# Mutational analysis of a nanobody designed against Kribbella barstar

The target is barstar (barnase inhibitor) from Kribbella, possibly a single domain of the protein.

Target sequence: MSFLNLPPDWSESPLSDTTLAADVVDLCVSAGDRRLGLFKAIFCDQEDRFRGGVDISLRDRHGQLHLTDCRTVLEPLVAALSDHPDLGVLLALGRPGPESWPAVDNQWAELSADICNEAGVRLLAFYVASADHIRRVEAPVNV

Starting nanobody, numbered sequentially along the chain: EVQLVESGGGLVQAGGSLRLSCVASGIIVSLSNIAWYRQPPGNERDWVATILLTKIEYADSVKGRFTVSRDNAKNTLYLQMNSLEPEDTATYYCWDSFNDIWGQGTLVTVSS

Predicted complex (target, then binder):
Amino acid sequence: MSFLNLPPDWSESPLSDTTLAADVVDLCVSAGDRRLGLFKAIFCDQEDRFRGGVDISLRDRHGQLHLTDCRTVLEPLVAALSDHPDLGVLLALGRPGPESWPAVDNQWAELSADICNEAGVRLLAFYVASADHIRRVEAPVNV
Amino acid sequence: EVQLVESGGGLVQAGGSLRLSCVASGIIVSLSNIAWYRQPPGNERDWVATILLTKIEYADSVKGRFTVSRDNAKNTLYLQMNSLEPEDTATYYCWDSFNDIWGQGTLVTVSS
Repeated sequence: MSFLNLPPDWSESPLSDTTLAADVVDLCVSAGDRRLGLFKAIFCDQEDRFRGGVDISLRDRHGQLHLTDCRTVLEPLVAALSDHPDLGVLLALGRPGPESWPAVDNQWAELSADICNEAGVRLLAFYVASADHIRRVEAPVNV
Repeated sequence: EVQLVESGGGLVQAGGSLRLSCVASGIIVSLSNIAWYRQPPGNERDWVATILLTKIEYADSVKGRFTVSRDNAKNTLYLQMNSLEPEDTATYYCWDSFNDIWGQGTLVTVSS
């Protein structure tokens, strides 16, 4: 079932284009993923073009999104980038619950930024995909 | 553009071995969800194995006989198939789940 509505060459365009990035997150994080929980990492090159993607299921958390889960799923991802120091990452949290949930969204975005910064990994953006909405979360970055 | 190209298929006697390759372009294999599937003649595609970062999972029917590995310098995923049986006869595909892209497949025929 995965019918992609993006142009076939979308991966040649930069994910710094916020409209494209939101569309990619919207297509890649299904309604089921949002209901059950999913953490998605999209890896990009120095020109912000797509170079890979991985999904980490959060369904075993039964809708309980703890900050320890954020570290648990993200640390192996940034470690995998140690062989690719020129790459960055765009992150998306597919979750149940309201469109805006600052206690979860802001804490996950901030911890993600901290972990990426500690590892020397460029974090392009952090998105939240809820049932009806794709939202970019602004995380303060002191670099 | 994302492309996957399988190779290494052929005719082999039961008990034999083959190594299949899946060469990727447009993605980095070590940072992608990639799976091996196979389609026996006249049947649906069956899952064989998946590699995600360092985690590898196998279908019960191939555990202990098939091994997935990769060569990151060549951006290539491998399927080492040992102790082949006639029921392993199929066209073998690699699949990038993120882009929903399949290779064209490579035919493996295992004779009795």

All structures and binding changes described here are computational predictions, not measurements.

## I28P

With I28P, the complex is predicted to be less stable than that of the starting design, which serves as the first template. In CDR1 of the binder, I28 lies against target R51 and L87 and forms a main-chain hydrogen bond with R51, part of a target strand. The mutant cannot be placed reliably on the target. Proline lacks an amide hydrogen and restricts the backbone, so it may disrupt this pairing. I28 is retained.

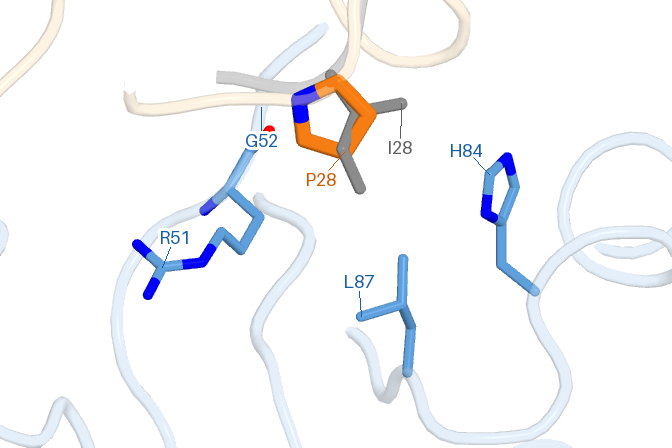
I28P overlaid on the template's pose near target R51, G52, H84 and L87, with the old side chain in gray, the new one in orange and target residues in blue. The close-ups each come from a single predicted structure, whose polar contacts are dashed; the text follows the consensus of the predictions, so the two can differ.

## S30N

If S30N is introduced, the template is expected to remain the better binder. Binder S30, also in CDR1, hydrogen-bonds to H84 in a target loop. Asparagine can form hydrogen bonds too, but the mutant has no dependable pose. Its amide may have the wrong reach or orientation for H84, and the mutation is dropped.

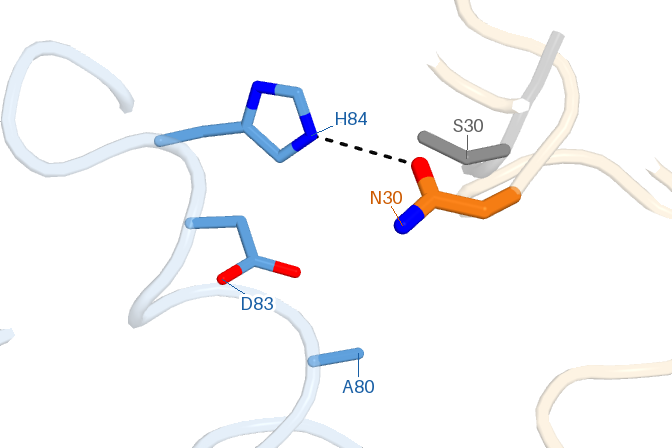
S30N beside target A80, D83 and H84.

## S32A and N99E

The S32A/N99E mutant looks like a worse binder than the template in the model. Binder S32 in CDR1 only grazes the target strand from R51 to V54, while N99 in CDR3 rests on target F50. The mutant's binding position is uncertain. A carboxylate may be a poor neighbor for the F50 ring, but this pair cannot separate that effect from the loss of the serine hydroxyl. Neither mutation is kept.

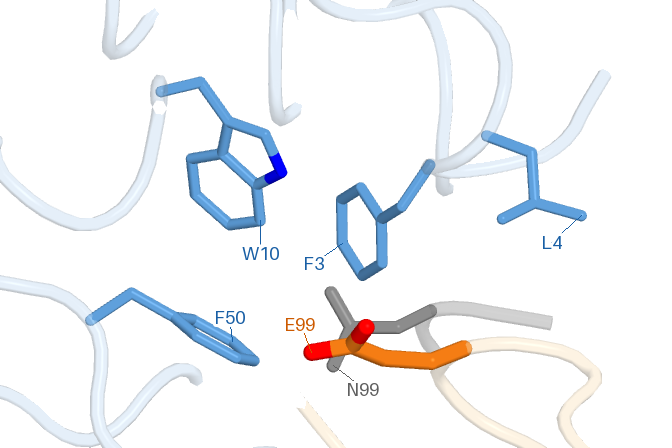
N99E with target F3, L4, W10 and F50.

## L52P

Predicted binding for L52P is about equal to that of the template. Binder L52 in CDR2 makes a hydrophobic contact with target V54, whereas proline keeps no consistent contact. The leucine therefore seems to contribute little, but with no gain from replacing it, the template is unchanged.

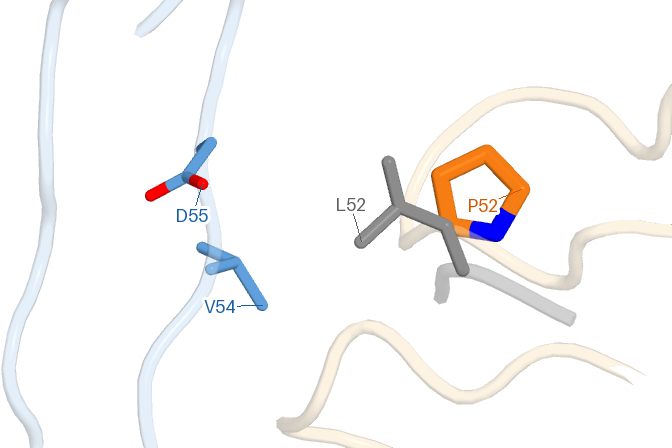
L52P next to target V54 and D55.

## N33R and F98V

N33R together with F98V probably gives a much worse binder, according to the prediction. Binder N33 in CDR1 forms a main-chain hydrogen bond with target G53 and touches V54. Binder F98 in CDR3 sits among target W10, C28, K40, I42 and F50, a largely nonpolar cluster. No convincing pose emerges for the mutant. Valine may be too small to fill the phenylalanine's site, and arginine may crowd the strand, but their shares of the loss are unknown. Both are discarded.

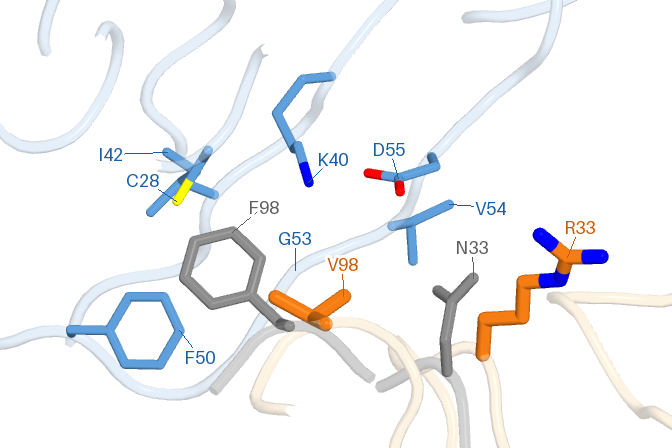
F98V and N33R with target C28, K40, I42, F50 and the G53–D55 stretch.

## N99T

The N99T mutant shows improved predicted binding. Like asparagine, threonine at binder position 99 lies against target F50, and its methyl group plausibly suits the aromatic surface better than an amide does. The contacts alone do not explain the gain, since binder L31 loses its main-chain hydrogen bond with target G53 and binder F98 loses touch with target W10. This mutant becomes the template.

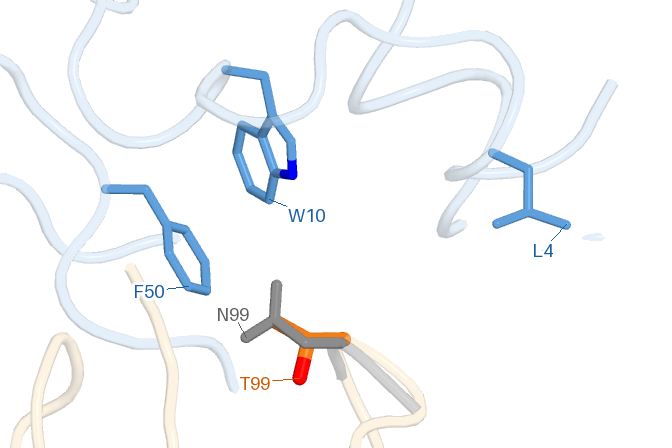
N99T near target L4, W10 and F50.

## T99D

Once the binder acquires T99D, the modelled complex is less stable. Threonine's packing on target F50 gives way to glancing contact with F3 and F50. The L31–G53 hydrogen bond and the F98–W10 contact return, and binder I28 now reaches target H84, yet these do not compensate. A charge that is costly to desolvate beside aromatic rings is a likely cause, which would also fit the earlier mutant containing N99E. T99 stays.

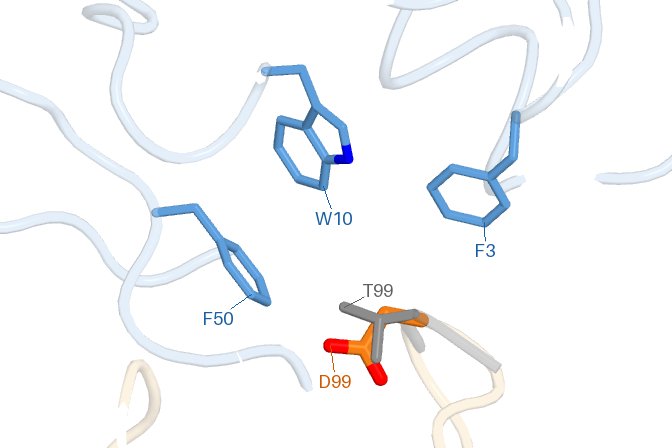
T99D with target F3, W10 and F50.

## V29I and S30E

With V29I and S30E in place, the mutant is predicted to outperform the template. Binder position 29 in CDR1 has no persistent target contact as either valine or isoleucine. E30 preserves the hydrogen bond to target H84 and also packs against that residue, despite bringing its negative charge close to target D83. Elsewhere, binder F98 gains contact with target V54, and binder L53 loses contact with target L77.

The longer glutamate may engage H84 in a way that serine and asparagine cannot, but isoleucine could also help by shaping the loop. Neither can be credited alone, and both enter the template.

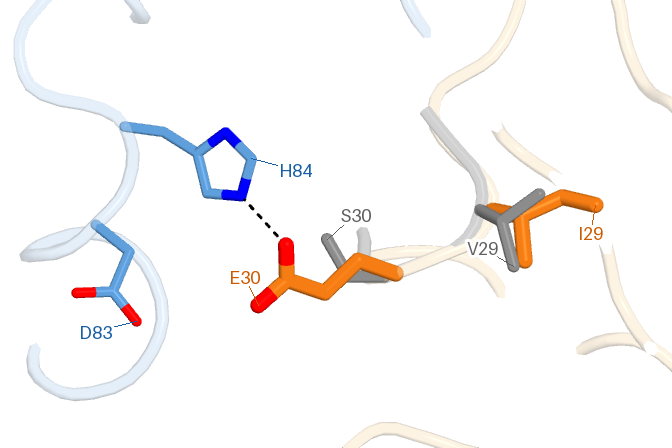
S30E and V29I, shown with target D83 and H84.

## D100R

The D100R mutant looks neither better nor worse than the template in predicted binding. Binder D100 in CDR3 makes no lasting contact with the target. Arginine just brushes target F3 and L27, while binder F98 loses its contact with V54. Tolerance of a charge reversal suggests a peripheral position, and D100 is left in place.

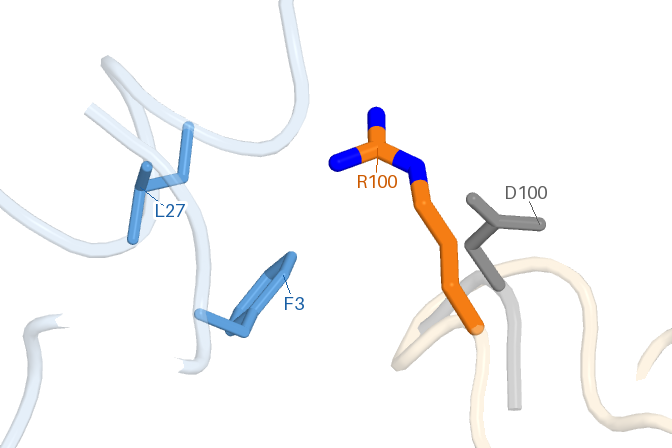
D100R near target F3 and L27.

## G26E and S32K

Computed binding for G26E with S32K is far weaker than for the template. Both CDR1 residues skim the target strand, binder G26 at F50 to G52 and binder S32 at G53 and V54. The model finds no trustworthy arrangement for the mutant. Long, charged side chains may not fit so near the strand, and losing glycine may restrict the loop. Either mutation could be responsible, and neither is carried forward.

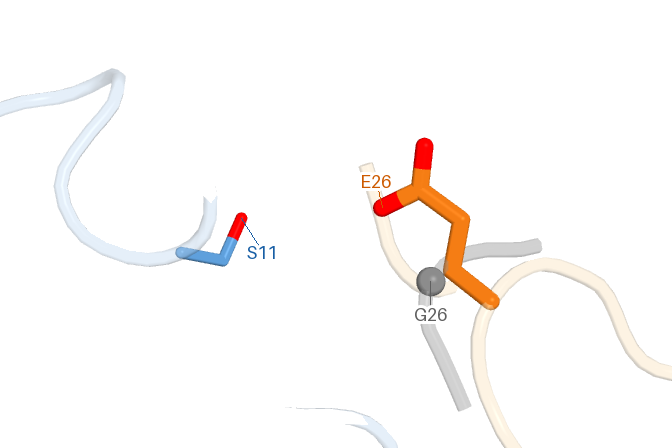
G26E with target S11.

## I27Y

I27Y is predicted to make a worse binder. Binder I27 in CDR1 lies across target R51 and G52, whereas tyrosine keeps only the R51 contact. Glycine leaves the target backbone exposed, and a compact, branched side chain probably fits against it more closely than a large ring. The template keeps I27.

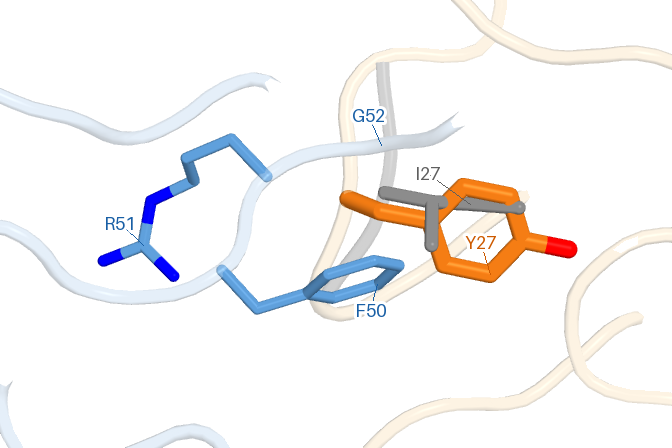
I27Y beside target F50, R51 and G52.

## S32A

On its own, S32A shows essentially unchanged predicted binding. The binder serine's faint contact with target G53 and V54 disappears, so its hydroxyl appears dispensable. This points toward N99E as the liability in the earlier S32A/N99E mutant, although the template has changed since then. S32 is retained.

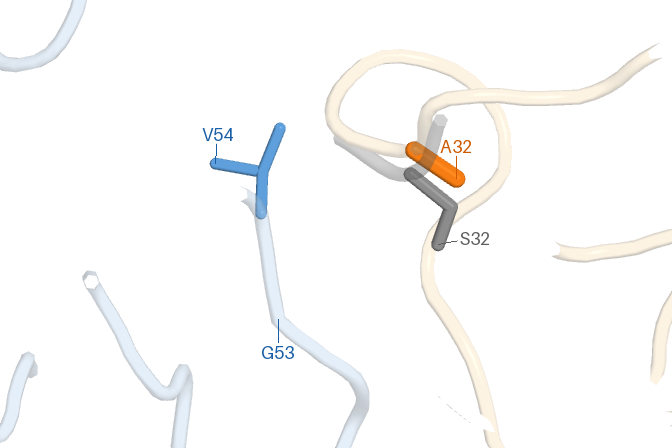
S32A next to target G53 and V54.

## T99R

A binder carrying T99R is expected to form a less stable complex. Arginine keeps the contact with target F50, adds packing on W10, and hydrogen-bonds to S11 and the backbone of P8. Binder L31 and N33 regain main-chain bonds with target G53, and binder F98 picks up target K40. However, binder I27 no longer packs on target G52, nor binder E30 on target H84.

The contacts do not clearly account for the outcome. The cost of confining a flexible, charged side chain may outweigh the new bonds, consistent with aspartate also faring worse here. T99 remains.

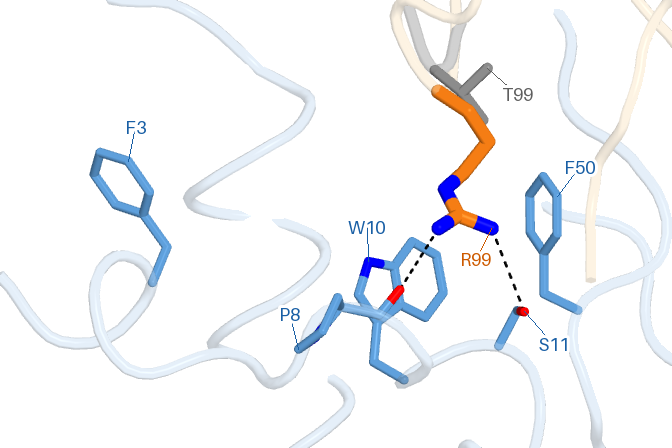
T99R among target F3, P8, W10, S11 and F50.

## F98Y

If F98Y is made, the template remains the better predicted binder. In the template, binder F98 packs against target F3, C28, I42, F50, G53 and V54. Tyrosine gives up packing on F3 and V54, but packs on K40 and hydrogen-bonds to K40, D55 and the V54 backbone. The L31–G53 bond returns, while the I27–G52 and E30–H84 packing is lost, as with T99R.

The new bonds may not repay the cost of burying a hydroxyl, or the larger side chain may shift CDR1 on the target. F98 is kept.

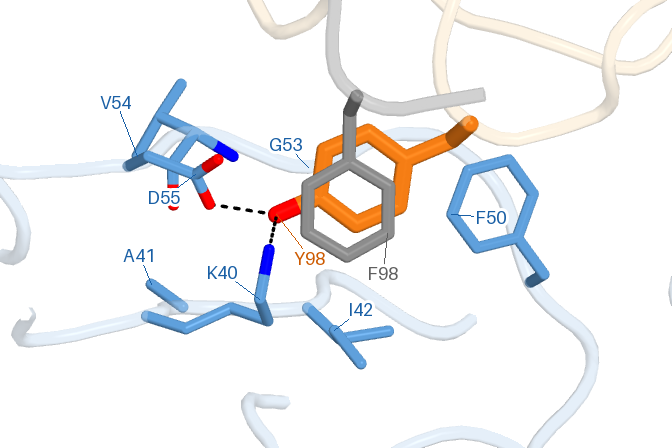
F98Y with target K40, I42, F50, G53, V54 and D55.

## N33P

The N33P mutant looks like a better binder than the template in the model. Binder N33 has only slight contact with target G53 and V54 in this template, and the same holds for proline. The one added contact is between binder F98 and target G52. Proline may hold the end of CDR1 in a favorable shape, and unlike I28, the residue it replaces has no main-chain bond with the target left to lose. The mutation is adopted.

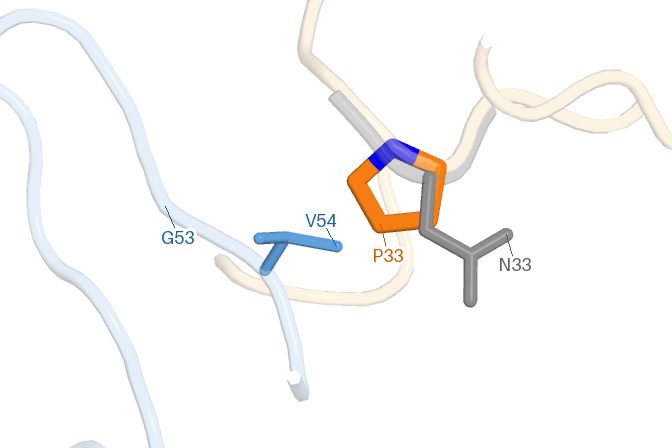
N33P beside target G53 and V54.

## Final design

The best design combines V29I, S30E, N33P and N99T. It is predicted to bind far better than the starting nanobody, with moderate confidence in the modelled interface.

Final sequence: EVQLVESGGGLVQAGGSLRLSCVASGIIIELSPIAWYRQPPGNERDWVATILLTKIEYADSVKGRFTVSRDNAKNTLYLQMNSLEPEDTATYYCWDSFTDIWGQGTLVTVSS

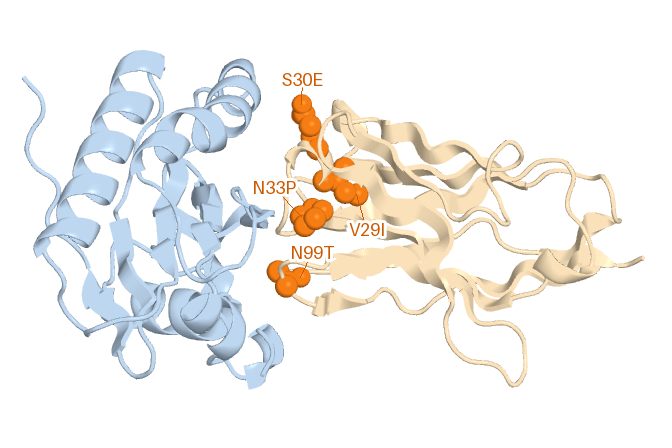
The final complex, with the target in pale blue, the binder in pale orange and side chains that differ from the start as orange spheres.

## What the predictions favor

The predictions favor a mostly hydrophobic grip on the target strand from F50 to V54. In CDR3, binder position 98 suits phenylalanine, which also reaches target C28, K40 and I42. Position 99 suits a small, uncharged threonine against target F3 and F50.

In CDR1, the favored arrangement has compact I27 over target R51 and G52, I28 paired with the R51 backbone, and L31 against target F43 and H84. Glutamate at binder position 30 engages H84, although its benefit is seen only alongside I29, and proline is preferred at 33. Binder V2 on target W10 and F50, L52 on V54, and L53 on A80 complete the interface. Binder positions 32, 52 and 100 each tolerate a substitution without gain.

The predictions argue against proline at 28, asparagine at 30, tyrosine at 27 or 98, and charge at 99. The pairs N33R/F98V and G26E/S32K are the most damaging in the model. Extra hydrogen bonds alone do not improve predicted binding, and close nonpolar fit appears to matter more on this surface.